# Mutating a nanobody against an archaeal plasmid stabilization protein

The target is a plasmid stabilization system protein from Euryarchaeota.

Target sequence: MNFYFHPEAEQELLQAVSYYEKCRPGLGIEFSHEVYLAITRILQFPESYAQFSTHSRRCILNRFPYGILYSPGKTDGSIIILAVMNLHRKPNRYVNRNI

Starting nanobody (VHH), numbered sequentially along the chain: QVQLVESGGGLVQAGGSLRLSCAASRSILLIGTMGWYRQAPGKQRELVADINMFGDINYADSVKGRFTIARDNAKNTAYLQMNSLKPEDTAVYYCNARMLFNPDEELWGQGTQVTVSS

All structures here are computed, and every effect on binding is a prediction that no experiment has checked.

## F54→W

The first mutant enlarges the binder's F54, a CDR2 residue that rests against the target's helical H33. The score is essentially unchanged, and the starting design remains the incumbent. Tryptophan keeps H33 and also reaches the target's Y36, so there appears to be room for a larger ring, though it brings no benefit here.

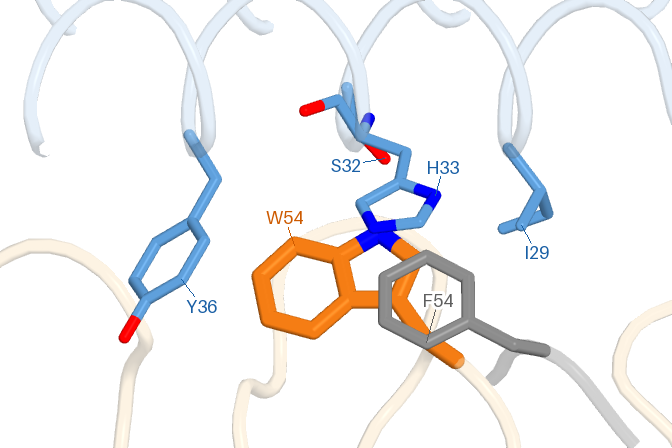
F54→W beside target I29, S32, H33 and Y36, with the old side chain in gray, the new one in orange and target residues in blue. Each close-up shows one of several predicted models, with close polar atoms joined by dashes; the discussion ignores those that don't recur across predictions.

## L100→F

In CDR3, the binder's L100 lies against target Y36. With phenylalanine there, the mutant is level with the incumbent and is set aside. The ring touches only Y36, as leucine did, which suggests that its extra surface goes unused in this pose.

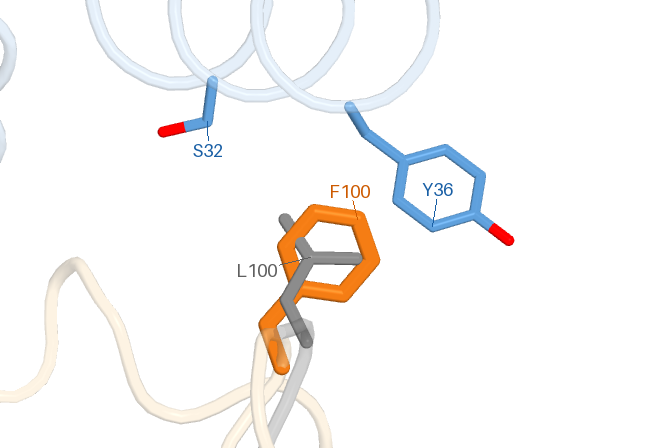
L100→F with target S32 and Y36.

## D56→E

The binder's D56, in CDR2, has no consistent contact with the target. Lengthening it to glutamate makes no real difference to the score, so aspartate stays. E56 finds no stable partner either, as might be expected when the same charge moves only slightly farther out.

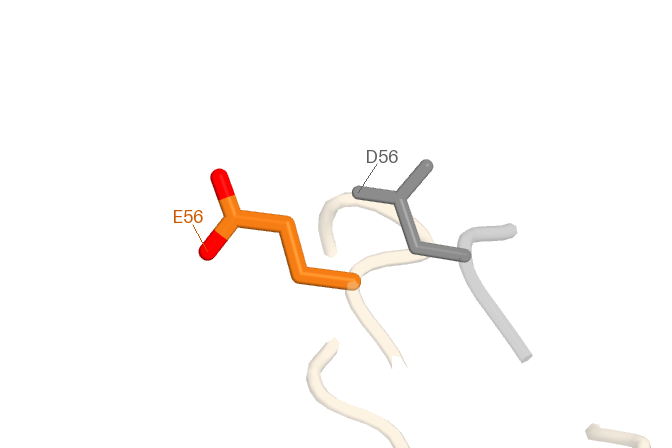
D56→E, with no target residue near enough to be drawn.

## L30→S + F101→Y

The binder's L30, in CDR1, touches target L13 and L14, while its F101, in CDR3, sits among target F3, F5, L13, V35, Y36 and I39. By the score, this double mutant is far inferior, and it is discarded.

The model cannot place it on the target with confidence. Both mutations bring a hydroxyl to a largely nonpolar surface, where shedding water is costly without a hydrogen-bond partner. That is a plausible cause, but this mutant cannot separate the two effects.

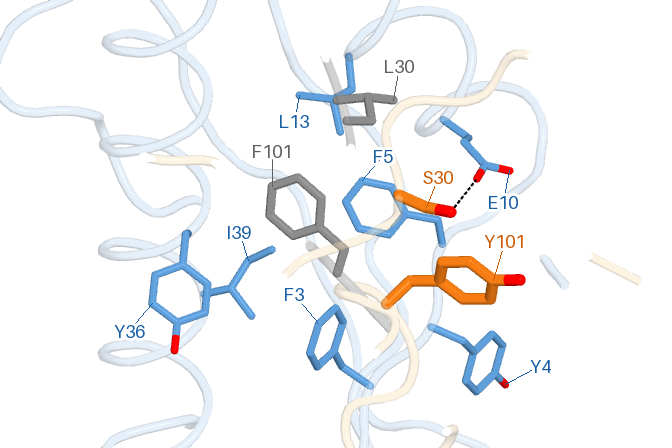
L30→S + F101→Y with target F3, Y4, F5, E10, L13, Y36 and I39.

## L29→P

The binder's L29, in CDR1, contacts target V17, E21 and I29. Proline proves superior by the score, making this mutant the new incumbent.

P29 gives up those partners and settles against target L14. Since proline restricts the backbone, the gain may come from a loop shape that seats the nanobody better.

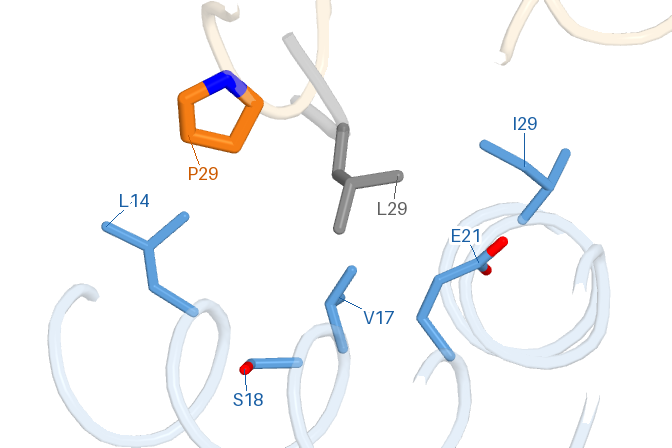
L29→P with target L14, V17, S18, E21 and I29.

## L100→F with P29 in place

The binder's L100, still touching target Y36, is again replaced with phenylalanine. The mutant is superior by the score, and F100 is carried forward along with P29.

The pose shifts, and F100 now reaches target F5 and L13 as well as Y36. Its neighbor F101 leaves target V35 and Y36, picks up E10 and L14, and forms a backbone-to-backbone hydrogen bond with target F5, a strand residue. The binder's L30 loses its packing against target L13.

The two adjacent rings seem to share the hydrophobic surface while bringing the CDR3 backbone up to the strand. This mutation was neutral before P29, so its value appears to depend on CDR1.

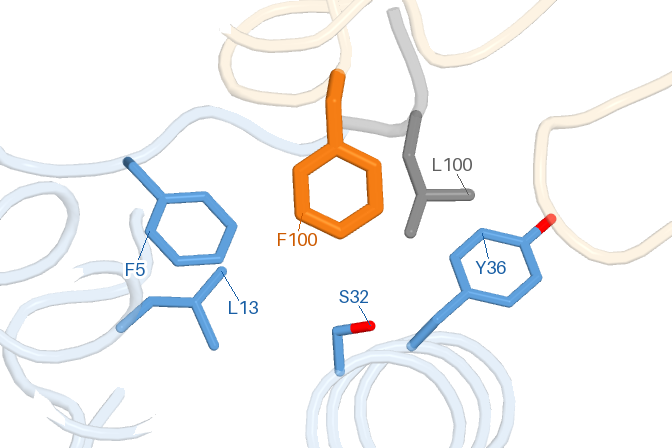
L100→F with target F5, L13, S32 and Y36.

## P103→I

Farther along CDR3, the binder's P103 lies against F3 in the target's strand. Isoleucine leaves the mutant far inferior by the score, and proline is retained. No reliable pose emerges. Isoleucine is amply hydrophobic, so the trouble may be the loss of proline's backbone constraint or the branching close to the main chain.

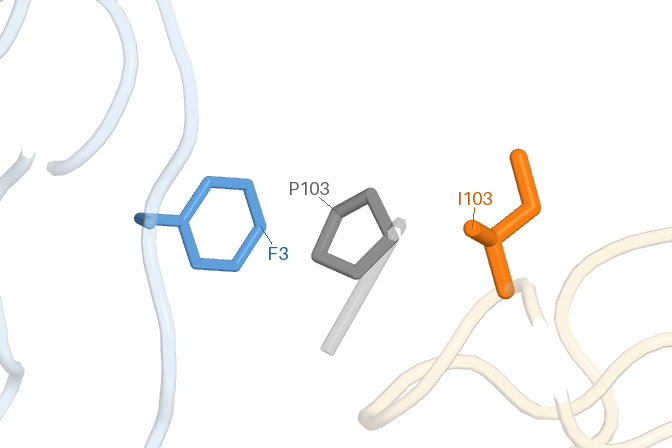
P103→I beside target F3.

## P103→L

Leucine is next in place of the binder's P103, against target F3. The score finds it inferior, and the incumbent stands.

L103 still touches F3, and the binder's L30 regains target L13, so the contacts do not explain the decline. Taken with the isoleucine mutant, this suggests that proline helps shape the loop, with leucine the less disruptive substitute.

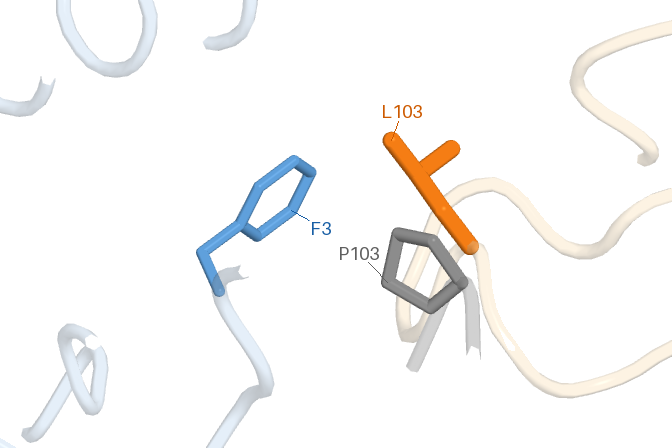
P103→L beside target F3.

## F101→L

The binder's F101 now contacts target F5, E10, L13 and L14 and holds the backbone hydrogen bond to F5. With leucine, the mutant is far inferior by the score and is dropped.

L101 touches the same residues, but the hydrogen bond disappears, as does the contact between binder N102 and target Y4. The flat ring probably fills this site in a way that aligns the loop with the strand, which hydrophobicity alone cannot do.

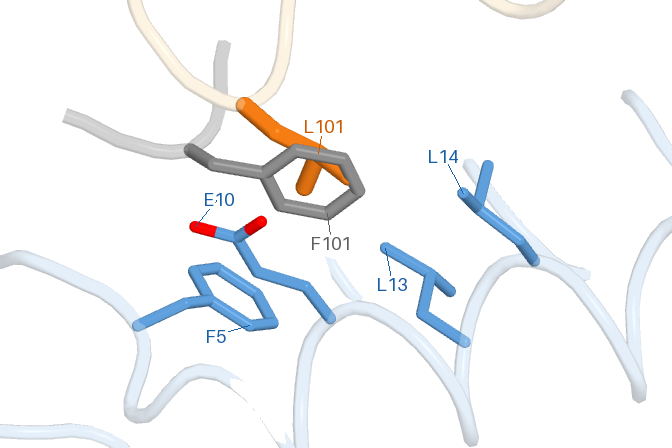
F101→L among target F5, E10, L13 and L14.

## N52→T + F54→W

Both mutations are in CDR2, where the binder's N52 grazes target Y36 and its F54 lies along target S32, H33 and Y36. Together they are superior by the score, and both enter the incumbent.

T52 makes no lasting contact. W54 keeps the phenylalanine's partners, extends to target I29, and hydrogen-bonds to S32 and to the I29 backbone. An indole offers a broad face and an NH donor, which should suit this partly polar helix surface. Still, F54→W was neutral on the starting design and is not tested alone here, so T52 may share the credit.

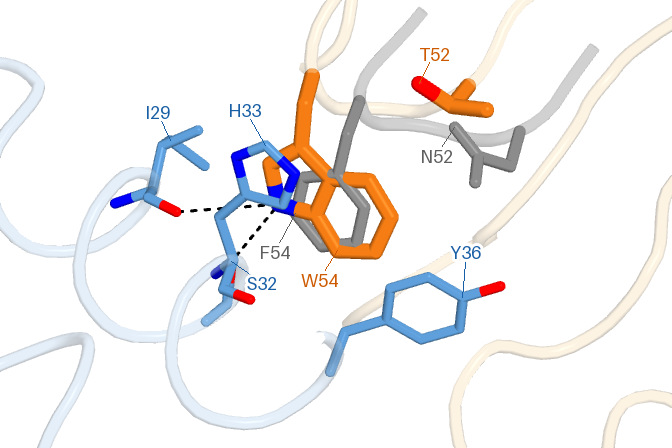
N52→T + F54→W with target I29, S32, H33 and Y36.

## F101→G + D104→Q

This mutant removes the binder's F101 ring from target F5, E10, L13 and L14. It also neutralizes binder D104, which touches and hydrogen-bonds to target N2. The result is far inferior by the score, and neither mutation is kept.

G101 only brushes F5 and E10, without the backbone bond, and Q104 has no steady partner. Binder W54, F100 and N102 lose target I29, F5 and Y4, respectively, although binder L30 gains target L13 and V17. An emptied hydrophobic site and a looser loop are likely causes, but the change at 104 may contribute.

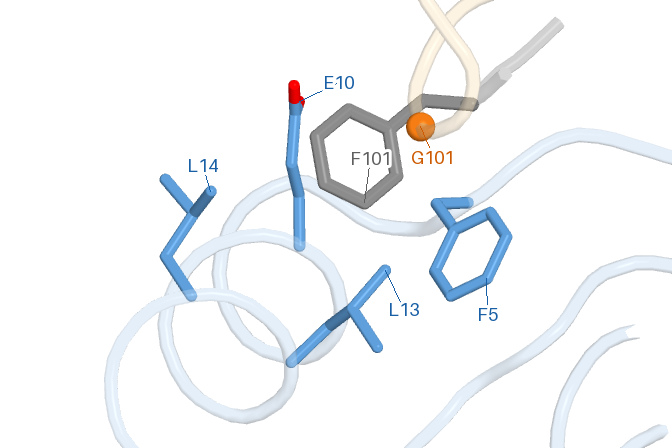
F101→G, from the double mutant, with target F5, E10, L13 and L14.

## F101→E

Here glutamate replaces the binder's F101 amid target F5, E10, L13 and L14. By the score it is far inferior, so phenylalanine stays. The model finds no convincing pose. A carboxylate would have to sit among nonpolar side chains and near the like charge of E10, both of which should be unfavorable.

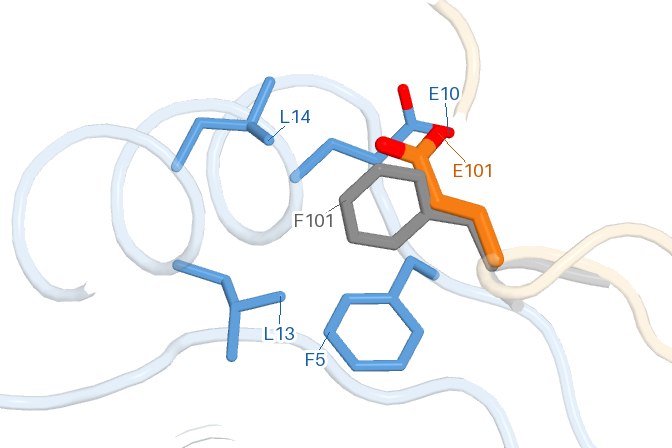
F101→E laid onto the incumbent's pose, with target F5, E10, L13 and L14.

## P29→L

The binder's P29, which rests on target L14, reverts to its original leucine. This mutant comes out far inferior by the score, and the incumbent keeps proline.

L29 contacts target I29 instead of L14. Binder W54 loses its hydrogen bond to the target's I29 backbone, and binder D104 no longer packs against target N2. Losses in both other CDRs support the idea that P29 helps position the whole nanobody.

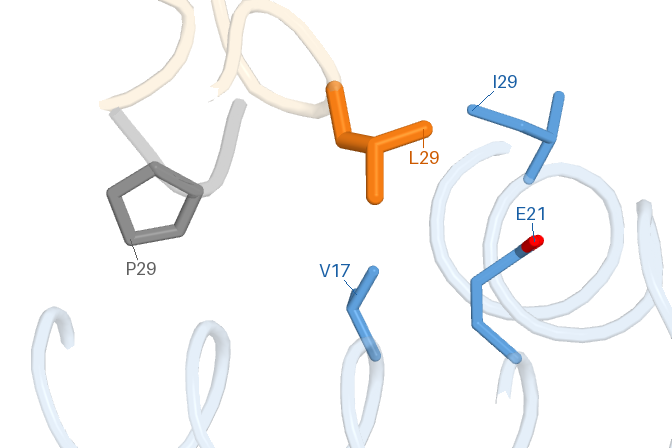
P29→L with target V17, E21 and I29, the incumbent laid onto the mutant's pose.

## L30→I

The binder's L30 makes only light contact with target L13 and L14. Its isomer isoleucine is inferior by the score and is not adopted.

I30 just grazes L14, and binder W54 loses its packing against target I29. Branching nearer the backbone may disturb CDR1, though such faint contacts leave the explanation uncertain.

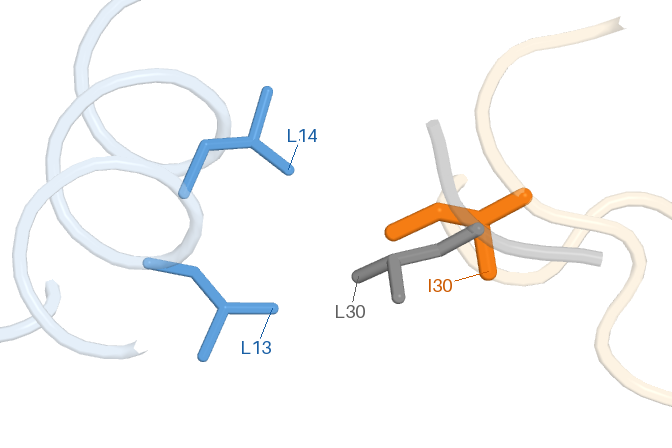
L30→I near target L13 and L14.

## F101→Y

This time the binder's F101 gains a hydroxyl with no accompanying mutation, in its site among target F5, E10, L13 and L14. The score rates the mutant inferior, leaving the incumbent in place.

Y101 keeps the backbone bond and the contacts with F5 and E10 but loses both leucines. Binder F100 trades target F5 for V35, binder L30 gains target L13, and binder D104 stops packing against target N2. The ring seems to preserve strand pairing, which may explain the milder penalty, while the hydroxyl probably keeps it from seating against the leucines.

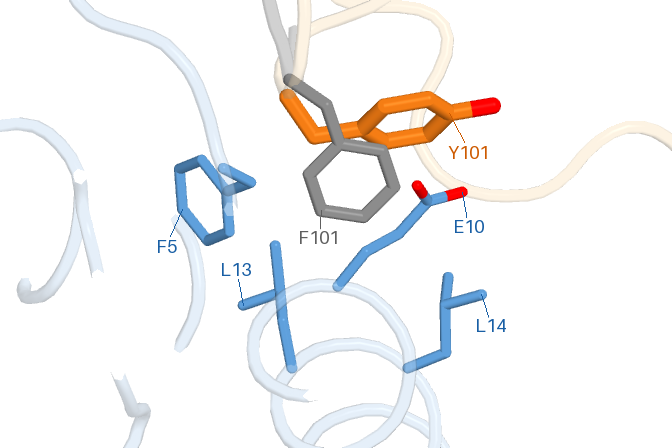
F101→Y among target F5, E10, L13 and L14.

## F101→L with T52 and W54 in place

Leucine again replaces the binder's F101 against target F5, E10, L13 and L14, now with the altered CDR2. It is far inferior by the score and is rejected.

L101 loses L14 and the backbone bond. Binder F100, N102 and D104 lose their packing against target F5, Y4 and N2, while binder L30 gains target L13. CDR3 appears to loosen along the strand, and the new CDR2 does not compensate.

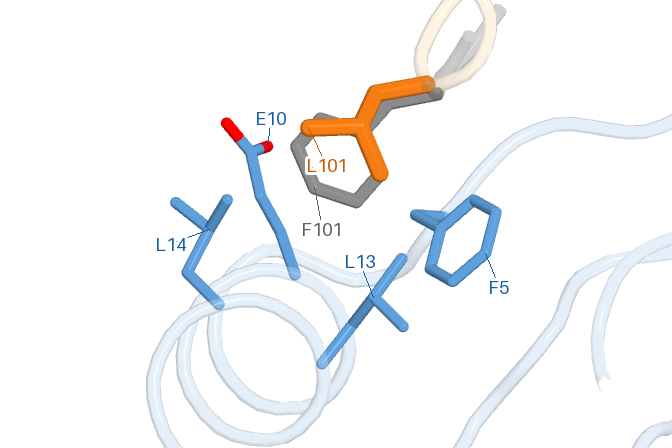
F101→L in the T52 and W54 background, with target F5, E10, L13 and L14.

## D56→E + D104→Y

The binder's D56 now skims target H33, and its D104 touches and hydrogen-bonds to target N2. Changing both gives a score comparable to the incumbent's, so the aspartates remain.

E56 also just skims H33, while Y104 lies against N2 without the hydrogen bond. That bond seems dispensable, perhaps because the tyrosine's packing makes up for it.

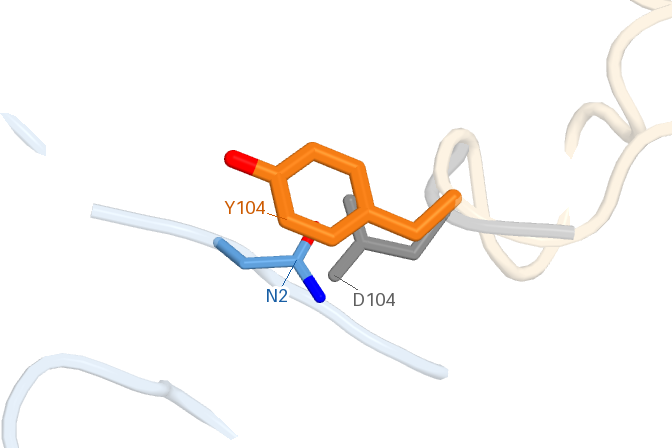
D104→Y, from the double mutant, beside target N2.

## F100→L + D104→G

The binder's F100, which spans target F5, L13 and Y36, returns to leucine, and its D104 loses the side chain that bonds to target N2. The pair is far inferior by the score and is discarded.

L100 reaches only Y36, and G104 has no stable contact. Binder F101 loses its backbone bond to target F5 and binder N102 leaves target Y4, while binder L30 gains target L13 and V17. This looks like an undoing of the earlier L100→F rearrangement, although glycine's flexibility could also be responsible.

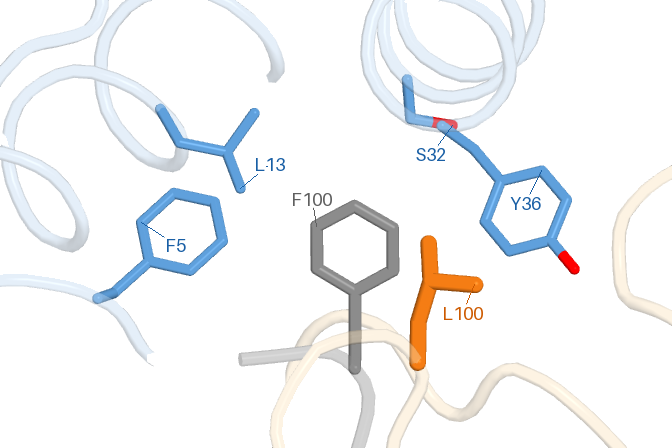
F100→L, from the double mutant, with target F5, L13, S32 and Y36.

## The resulting design and what the target favors

The best design carries L29→P + N52→T + F54→W + L100→F. It is far superior to the start by the score, and its predicted interface is moderately confident.

Final sequence: QVQLVESGGGLVQAGGSLRLSCAASRSIPLIGTMGWYRQAPGKQRELVADITMWGDINYADSVKGRFTIARDNAKNTAYLQMNSLKPEDTAVYYCNARMFFNPDEELWGQGTQVTVSS

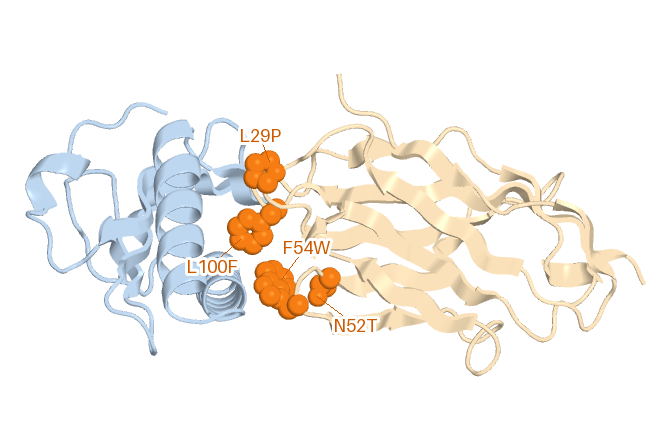
The final complex, with the target in pale blue, the binder in pale orange and the side chains that differ from the start as orange spheres.

The predictions favor adjacent phenylalanines at binder positions 100 and 101, covering the target's hydrophobic patch at F5, L13, L14 and Y36. The F101 backbone pairs with target F5, and binder N102, P103 and D104 continue along target Y4, F3 and N2. Position 101 is especially demanding: tyrosine lowers the score, and leucine or glutamate lowers it greatly.

Proline is favored at binder positions 29 and 103, probably for loop shape, and leucine is preferred to isoleucine at 30. In CDR2, the models favor W54 together with T52, with the indole packing and hydrogen-bonding along the target's helix from I29 to Y36. Binder position 56 accepts either acidic residue, and 104 tolerates tyrosine, at least alongside E56.

For predicted binding, avoid putting charge or hydroxyls into the hydrophobic patch, shrinking its aromatic rings, or exchanging the prolines for aliphatic residues, particularly where the change pulls CDR3 away from the target's strand.